# Designing a helical minibinder against an Hpt domain

How can a small protein cover an oily patch while also satisfying the charges around it? That is the problem posed by this Hpt domain-containing protein from Flammeovirgaceae. Its largely helical site presents Tyr12, Phe16, Phe23, Met27 and Leu67 alongside the acids Glu15, Glu18, Asp20 and Glu26 and the bases Lys62 and Arg66. Burying nonpolar surface is generally favorable, but stripping water from a charge is costly unless a partner replaces it.

Every structure and outcome here comes from computation, and none has been checked by experiment.

Target: MNLTSNITNFYYLSEFSENDIGFMREMVEVFIKETPRELQKLQFALSKRDWKTIGSIAHSLKTSVRLMGMKDLHMEIEELEISGKSEKDVKSIPERTEKIIKICEEAIAELKEKKKYL

Starting binder: SEDLTPEEKLEEEVKQFILDAEAYMMMVSYLVQNVKEAKDGESKEAAKARLRRRIEYMIKKLSEQLEKIKELAQ

Co-folded model of the target and the binder:
Amino acid sequence: MNLTSNITNFYYLSEFSENDIGFMREMVEVFIKETPRELQKLQFALSKRDWKTIGSIAHSLKTSVRLMGMKDLHMEIEELEISGKSEKDVKSIPERTEKIIKICEEAIAELKEKKKYL
Amino acid sequence: SEDLTPEEKLEEEVKQFILDAEAYMMMVSYLVQNVKEAKDGESKEAAKARLRRRIEYMIKKLSEQLEKIKELAQ
């Protein structure tokens, strides 16, 4: 691994797939392909101050990041989901959303490299 | 975990079941889409077989968790 950080891992995918490497690679490819679109939806919802939509997008993103082994990011996204859906602590939502986007972009770059070694 | 009350163990196990079930639903949705997108009969049968295999594994794992939850609820 030649990245400076290691925020993803394949342990969860391996367990759930019975270590089916081909399936694991496919799920990683789905994350790489679909997550940028979800992040664009987050940025758009943020620009509209649409807290409930941010919460809804966070809900679906939460499962995707957990599947890629990002337990800490999963917890951050869960907090965003709760804040967005409840429309509470909304002053923190922009900073939380931007942090999550940055980490997801780093995860995508990491996974593009790591999938070569599956 | 070591010092959890019976009620806390139940709550933890239910939380874990929900998280795992959500991950399985995501994987099943992907596999169902593969069946829908298959372009010929042979590819469609292969996609269905793959989906069936993942569902069989899911049934086994989630059933084990549900049995544990049932036992903790006694």
């Amino acid at each position: 691994m030649n990245l400076t950080s290691n925020i993803t891992n394949f342990y969860y995918l391996s367990e759930f797939s019975e270590n089916d490497i081909g399936f694991m690679r496919e799920m990683v490819e789905v994350f790489i392909k679909e997550t940028p679109r979800e992040l664009q939806k987050l940025q758009f919802a943020l620009s509209k101050r649409d807290w409930k939509t941010i919460g809804s997008i966070a809900h679906s993103l939460k499962t995707s990041v957990r599947l890629m082994g990002m337990k800490d990011l999963h917890m951050e996204i869960e907090e965003l989901e709760i804040s967005g859906k409840s429309e509470k602590d909304v002053k923190s939502i922009p900073e939380r959303t931007e942090k999550i986007i940055k980490i997801c972009e780093e995860a995508i770059a990491e996974l593009k490299e790591k999938k070569k070694y599956l | 975990s070591e010092d959890l009350t019976p009620e806390e163990k139940l709550e933890e196990e239910v939380k874990q079941f929900i998280l795992d079930a959500e991950a399985y639903m995501m994987m099943v949705s992907y596999l169902v889409q593969n069946v829908k997108e298959a372009k010929d009969g042979e590819s469609k049968e292969a996609a269905k077989a793959r989906l069936r295999r993942r569902i069989e594994y899911m049934i086994k794992k989630l059933s084990e968790q549900l049995e544990k939850i049932k036992e903790l609820a006694q």

The binder has 74 residues. Its first helix lays Ala23, Tyr24, Met26, Met27, Tyr30 and Leu31 across the site, while the second contributes Arg50, Arg54 and Tyr57. Each variant is built on and compared with the template, meaning the best design so far.

## L19D

Binder Leu19 rests against target Arg66. With aspartate in its place, computed binding goes up, and this variant becomes the template. Asp19 still lies against Arg66. No salt bridge is evident in this model, but an acid probably suits the positive surroundings better than leucine does.

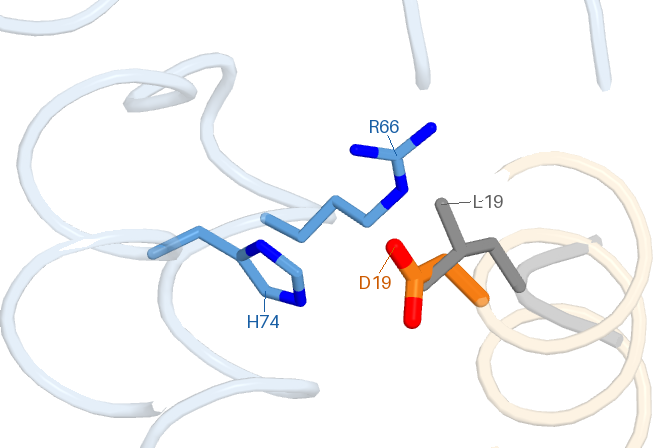
L19D near target Arg66 and His74, with the old side chain gray, the new one orange and target residues blue. Here and below, any dashes link polar atoms that lie close in one sampled model; the text goes by what most predictions agree on, which may be fewer bonds.

## Q16E and A23V

Binder Gln16 grazes target Arg66, and binder Ala23 sits against target Tyr12, Phe16 and Leu67. The pair is predicted to stabilize the complex, so both mutations enter the template.

Glu16 forms salt bridges with target Arg66 and Lys71. Val23 keeps Tyr12 and Leu67, trading Phe16 for Arg66. Binder Asp19 now bridges to Arg66 too, and Tyr57 gains a hydrogen bond to target Glu15. Charge pairing and fuller packing may both contribute.

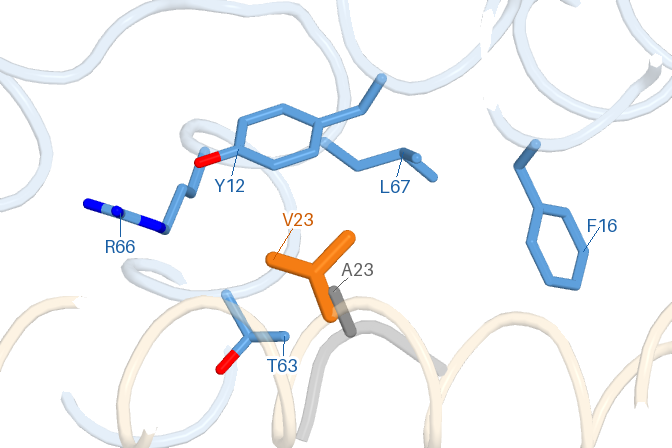
A23V among target Tyr12, Phe16, Thr63, Arg66 and Leu67.

## D20R and R53I

Binder Asp20 hydrogen-bonds to target Tyr12 and pairs with Arg66, while binder Arg53 pairs with target Glu18. Computed binding goes down, and the template stays.

Arg20 turns to target Glu15 and Phe16, Ile53 finds no lasting partner, and binder Glu16 loses its bridge to target Lys71. The new ion pairs apparently fail to repay those given up.

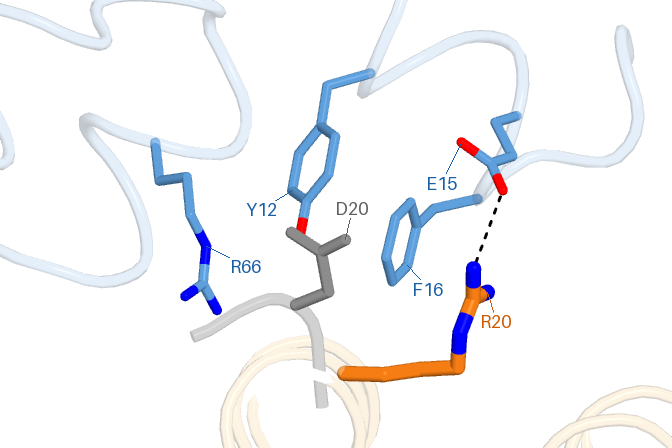
D20R with target Tyr12, Glu15, Phe16 and Arg66.

## M26F and R50E

Binder Met26 lies across target Thr63, Ser64 and Leu67. Binder Arg50 bridges target Asp20 and Glu26 and leans on Phe23. Together these mutations are predicted to destabilize the complex.

Phe26 loses touch with Ser64, and Glu50 brings a negative charge close to target Asp20. Repulsion is a plausible cause, although the rigid ring may also fit less well than methionine.

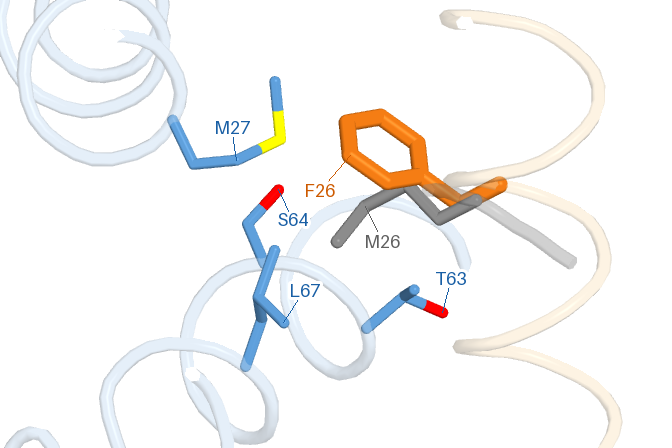
M26F against target Met27, Thr63, Ser64 and Leu67.

## M27H and M58F

Binder Met27 nestles among target Phe16, Phe23 and Leu67, whereas binder Met58 only brushes Phe16. Computed binding falls sharply, and no reliable bound arrangement emerges. There are thus no new contacts to interpret. A polar imidazole could be costly to bury in this oily patch, but the bulk of Phe58 may matter too.

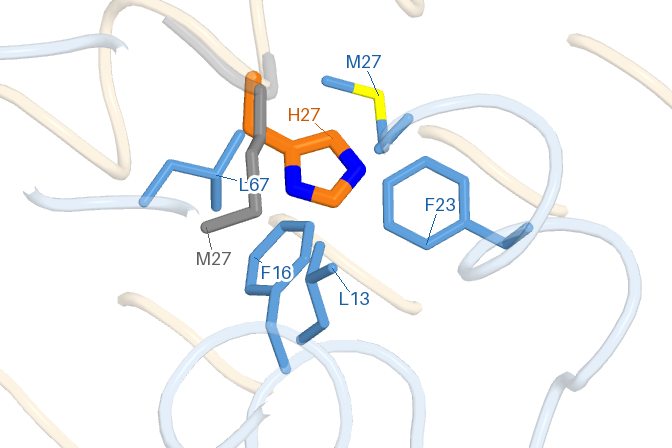
M27H laid onto the template's pose, with target Leu13, Phe16, Phe23, Met27 and Leu67.

## D19E and E22K

Binder Asp19 pairs with target Arg66, touches His74 and lies near the like charge of Glu78. Binder Glu22 skims target His59, Lys62 and Thr63. The prediction is a large destabilization.

Glu19 hydrogen-bonds to His74 but loses the salt bridge, and Lys22 sits close to the positive Lys62. Both changes plausibly worsen the charge match, and binder Arg50 also loses its bridge to target Asp20.

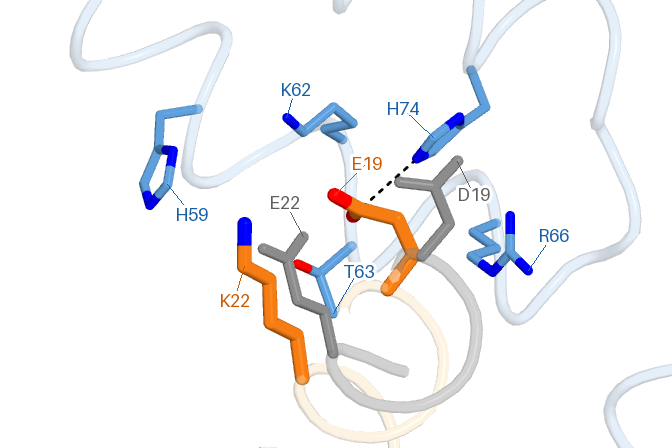
D19E and E22K with target His59, Lys62, Thr63, Arg66 and His74.

## N34D

Binder Asn34 makes only glancing contact with target Glu26. Computed binding is essentially unchanged, and the template is retained. Asp34 puts like charges together, and binder Arg50 loses contact with target Asp20 and Phe23. These contacts do not explain the tolerance, though water may screen the repulsion at such a peripheral position.

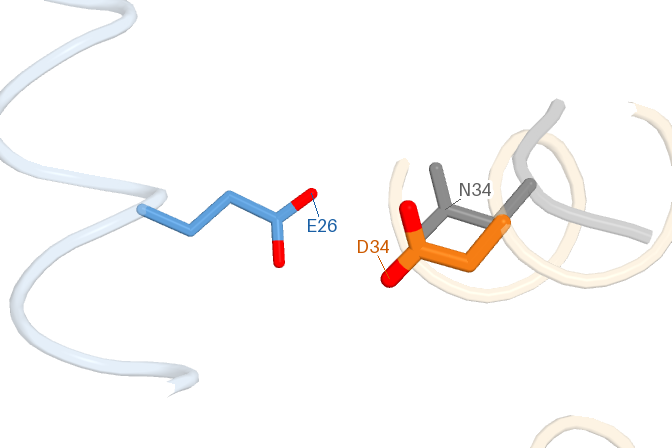
N34D beside target Glu26.

## D20N and Y30M

Binder Asp20 links target Tyr12 and Arg66. Binder Tyr30 covers target Phe23, Glu26, Met27 and Val30 and hydrogen-bonds to Glu26. In this variant, computed binding drops.

Asn20 hydrogen-bonds to both of the aspartate's partners, though the salt bridges from binder Glu16 to target Lys71 and from binder Asp19 to target Arg66 disappear. Met30 reaches only target Met27. Losing the broad ring and its hydroxyl is a likely cost, but its share is not isolated.

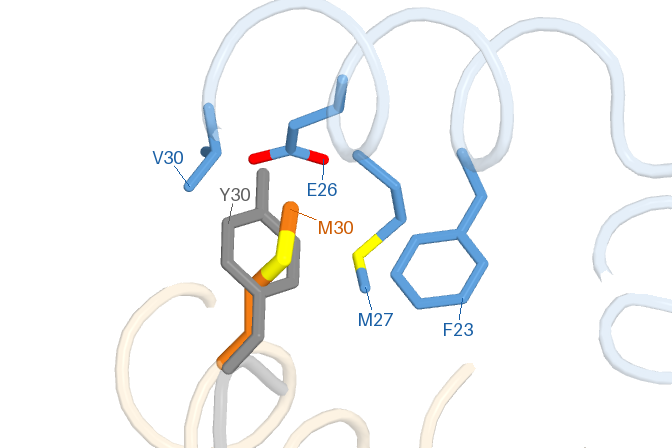
Y30M with target Phe23, Glu26, Met27 and Val30.

## D20N and M26I

The same mutation at binder Asp20, the partner of target Tyr12 and Arg66, now accompanies a change to binder Met26, which spans target Thr63, Ser64 and Leu67. The complex is predicted to be much less stable.

Asn20 bonds only to Arg66, Ile26 touches only Thr63, and the same neighboring salt bridges vanish. Isoleucine branches near the backbone and may lack the reach and flexibility this surface needs.

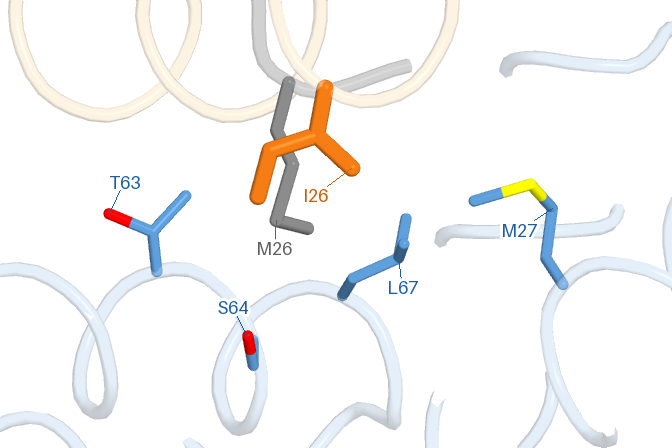
M26I with target Met27, Thr63, Ser64 and Leu67.

## V23A and R50V

Binder Val23 contacts target Tyr12, Arg66 and Leu67, and binder Arg50 engages target Asp20, Glu26 and Phe23. Shortening both lowers computed binding. Ala23 no longer reaches Arg66, Val50 has no persistent contact, and binder Tyr30 slips off Phe23. Thinner packing and lost ion pairs could each be responsible.

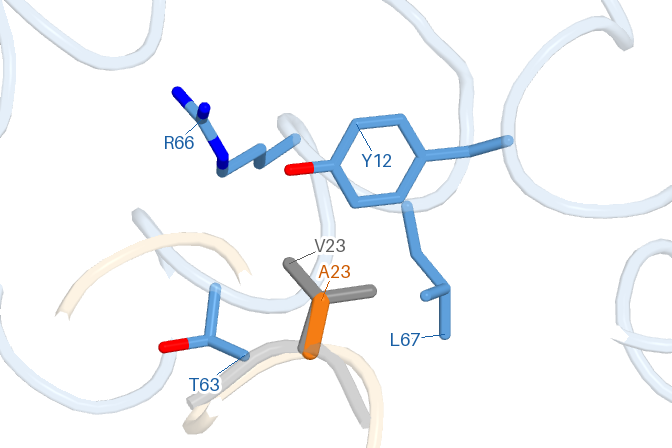
V23A with target Tyr12, Thr63, Arg66 and Leu67.

## R54M and K61L

Binder Arg54 lies along target Phe16, Ser17 and Glu18, hydrogen-bonding to the backbone of the first two and pairing with the third. Binder Lys61 pairs with target Glu15. Computed binding goes down steeply, leaving no trustworthy model of the complex.

The cause is unresolved. Two positive charges vanish together beside an acidic edge, and the nonpolar replacements may fit poorly, but neither original residue is thereby shown to be essential.

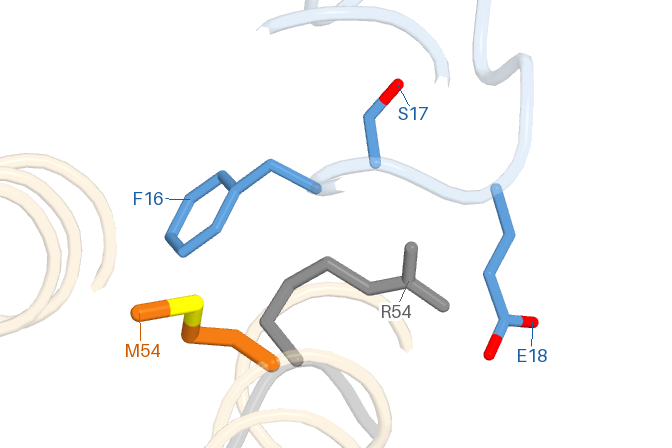
R54M with target Phe16, Ser17 and Glu18.

## D20G and R50D

Binder Asp20 holds target Tyr12 and Arg66, while binder Arg50 serves the target acids Asp20 and Glu26. This combination is predicted to destabilize the complex.

Gly20 merely grazes target Tyr12 and Phe16, and Asp50 makes no stable contact. Binder Arg54 picks up target Asp20 and Phe23, apparently without making good the loss. Every replacement of Arg50 has fared worse, although always alongside another mutation.

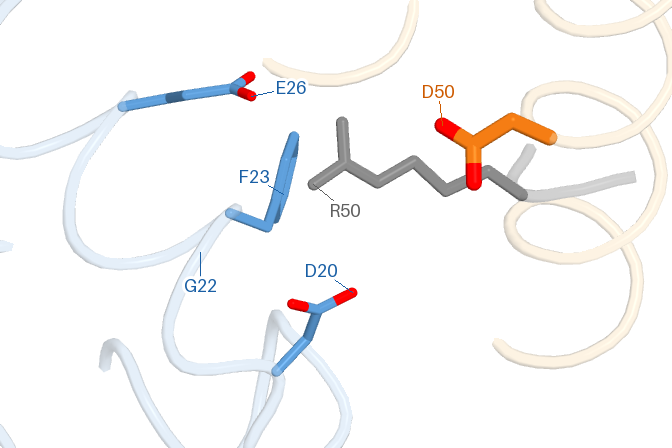
R50D with target Asp20, Gly22, Phe23 and Glu26.

## K15R

Binder Lys15 forms a salt bridge with target Glu78. Despite the conserved charge, computed binding goes down. Arg15 makes the same bridge, so the contacts offer no explanation. Even a conservative mutation needs testing.

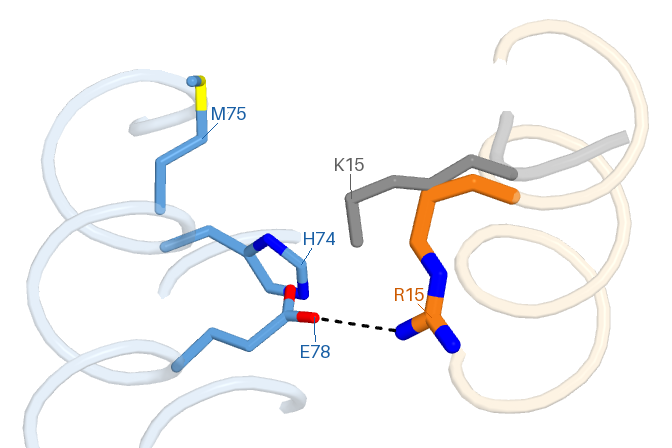
K15R near target His74, Met75 and Glu78.

## M27F

Binder Met27 sits among target Phe16, Phe23 and Leu67. Phenylalanine here is predicted to weaken binding. The ring keeps those partners and adds target Met27, but binder Met26 loses target Ser64 and binder Arg54 stops resting on target Glu18. A rigid ring may displace its neighbors where methionine can bend to fit.

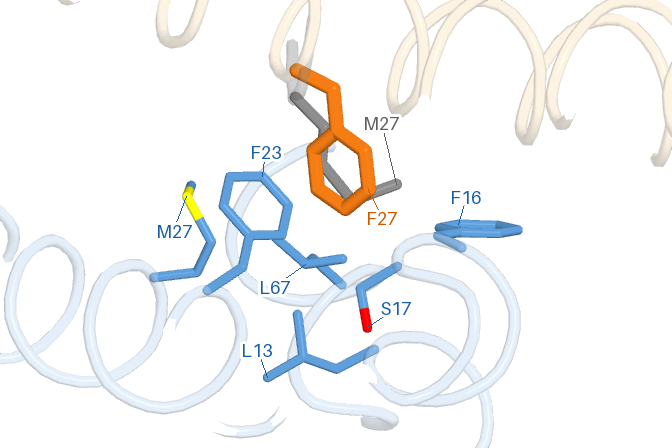
M27F among target Leu13, Phe16, Ser17, Phe23, Met27 and Leu67.

## K61I

Binder Lys61 pairs with target Glu15. Computed binding holds about level, and the template is kept. Ile61 has no regular contact with the target, so the bridge seems dispensable, perhaps because water competes well for these charges. Its loss alone is therefore unlikely to explain the result of R54M with K61L.

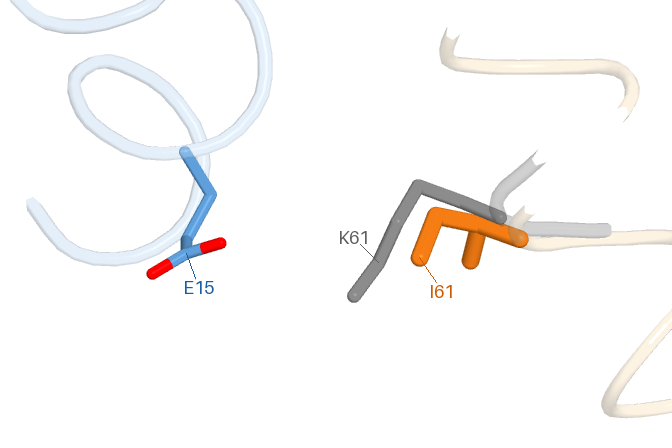
K61I beside target Glu15.

## D20I and Y57H

Binder Asp20 bonds to target Tyr12 and Arg66. Binder Tyr57 lies against target Glu15, Phe16 and Glu18, hydrogen-bonding to both the backbone and side chain of Glu15. The modelled complex is destabilized.

Ile20 scarcely reaches Arg66. His57 keeps the backbone bond and its packing against Phe16 and Glu18, but loses the other Glu15 contacts. Either the nonpolar group at 20 or the smaller ring at 57 could account for the decline.

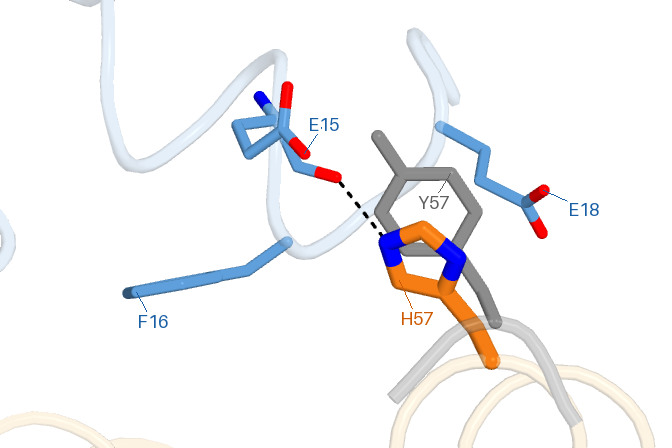
Y57H with target Glu15, Phe16 and Glu18.

## D20Y

Here binder Asp20, with its links to target Tyr12 and Arg66, is changed alone. Computed binding declines. Tyr20 rests on target Tyr12 and Phe16 and hydrogen-bonds to Glu15, but gives up both original polar links, and binder Glu16 loses target Lys71. This position seems to prefer a compact polar group to extra aromatic surface.

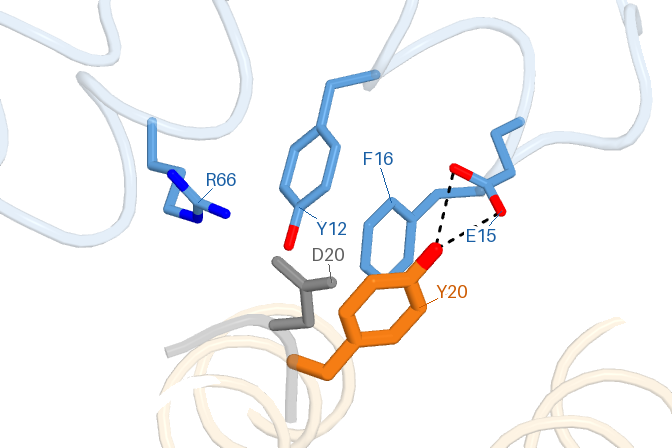
D20Y with target Tyr12, Glu15, Phe16 and Arg66.

## E22I and R53Y

Binder Glu22 lightly touches target His59, Lys62 and Thr63, and binder Arg53 pairs with target Glu18. These mutations are predicted to destabilize the complex severely.

Ile22 settles against Thr63, and Tyr53 contacts Glu18 and hydrogen-bonds to it. Binder Tyr57 loses its side-chain bond to target Glu15. Removing charges that complement the nearby target may contribute, but the contacts do not account for so large a drop.

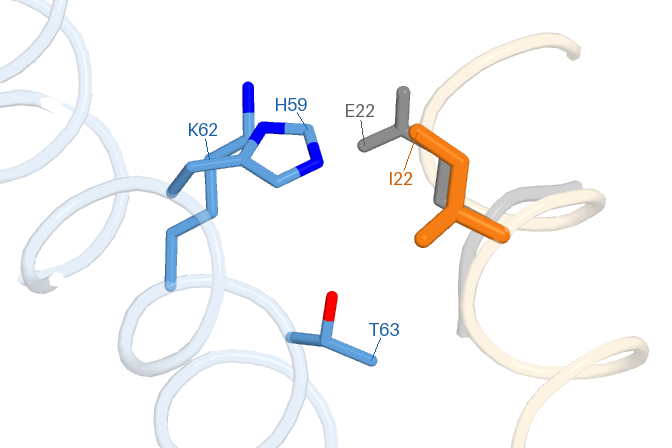
E22I with target His59, Lys62 and Thr63.

## D20N and R54G

Binder Asp20 engages target Tyr12 and Arg66, and binder Arg54 makes its extensive contacts with target Phe16, Ser17 and Glu18. Computed binding goes up, and both mutations are carried forward.

Asn20 keeps its hold on Tyr12 without the salt bridge, and Gly54 just skirts Phe16. Binder Tyr57 loses a hydrogen bond to target Glu15, but the first helix gains packing: Tyr24 meets target Tyr12, Met27 reaches target Leu13, and Val28 touches target Phe16.

Removing the long side chain may let the nonpolar faces settle together, which a bulky methionine at 54 might not allow. D20N also appeared in two variants that fared worse, so its effect may depend on context, and neither mutation can take the credit alone.

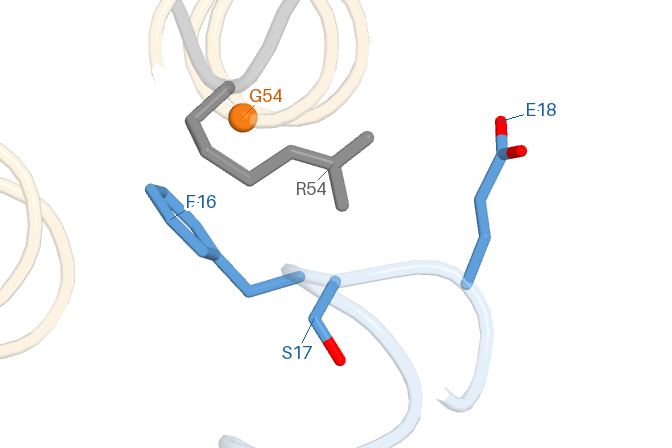
R54G with target Phe16, Ser17 and Glu18.

## The resulting design

The best design overall carries Q16E, L19D, D20N, A23V and R54G. Its computed binding is far above that of the starting binder, and its interface is predicted with confidence.

Final binder: SEDLTPEEKLEEEVKEFIDNAEVYMMMVSYLVQNVKEAKDGESKEAAKARLRRGIEYMIKKLSEQLEKIKELAQ

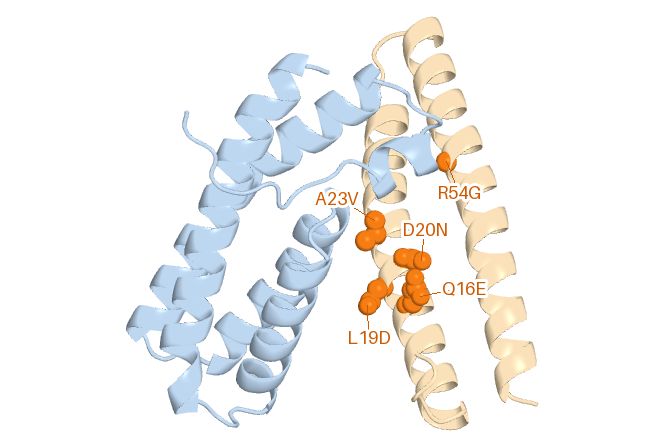
The final complex, with the target pale blue, the binder pale orange and side chains that differ from the start shown as orange spheres.

## What this target wants from a binder

The predictions favor a closely fitted nonpolar face on the binder's first helix. Val23 sits against target Tyr12, Arg66 and Leu67, and flexible methionines at 26 and 27 cover the region around Leu67. Binder Tyr24, Val28 and Leu31 gather on target Phe16, while Tyr30 combines packing on target Phe23 with a hydrogen bond to Glu26.

Around that face, the models favor aspartate at binder position 19 for target Arg66, a small polar residue at 20 for Tyr12, and lysine at 15 for Glu78. On the second helix, they support Arg50 for target Asp20 and Glu26, Arg53 near the acidic loop, and Tyr57 against Glu15 and Phe16. Glycine is favored at 54 in combination with Asn20, while positions 34 and 61 each tolerate the change tested alone.

The clearest things to avoid are aromatic rings at binder positions 20 and 27 and arginine at 15. Paired mutations also caution against a rigid or branched residue at 26, replacing Glu22 near target Lys62, and giving up the positive charge at 50. Throughout, the predictions appear to reward the fit of the whole surface more than any added contact.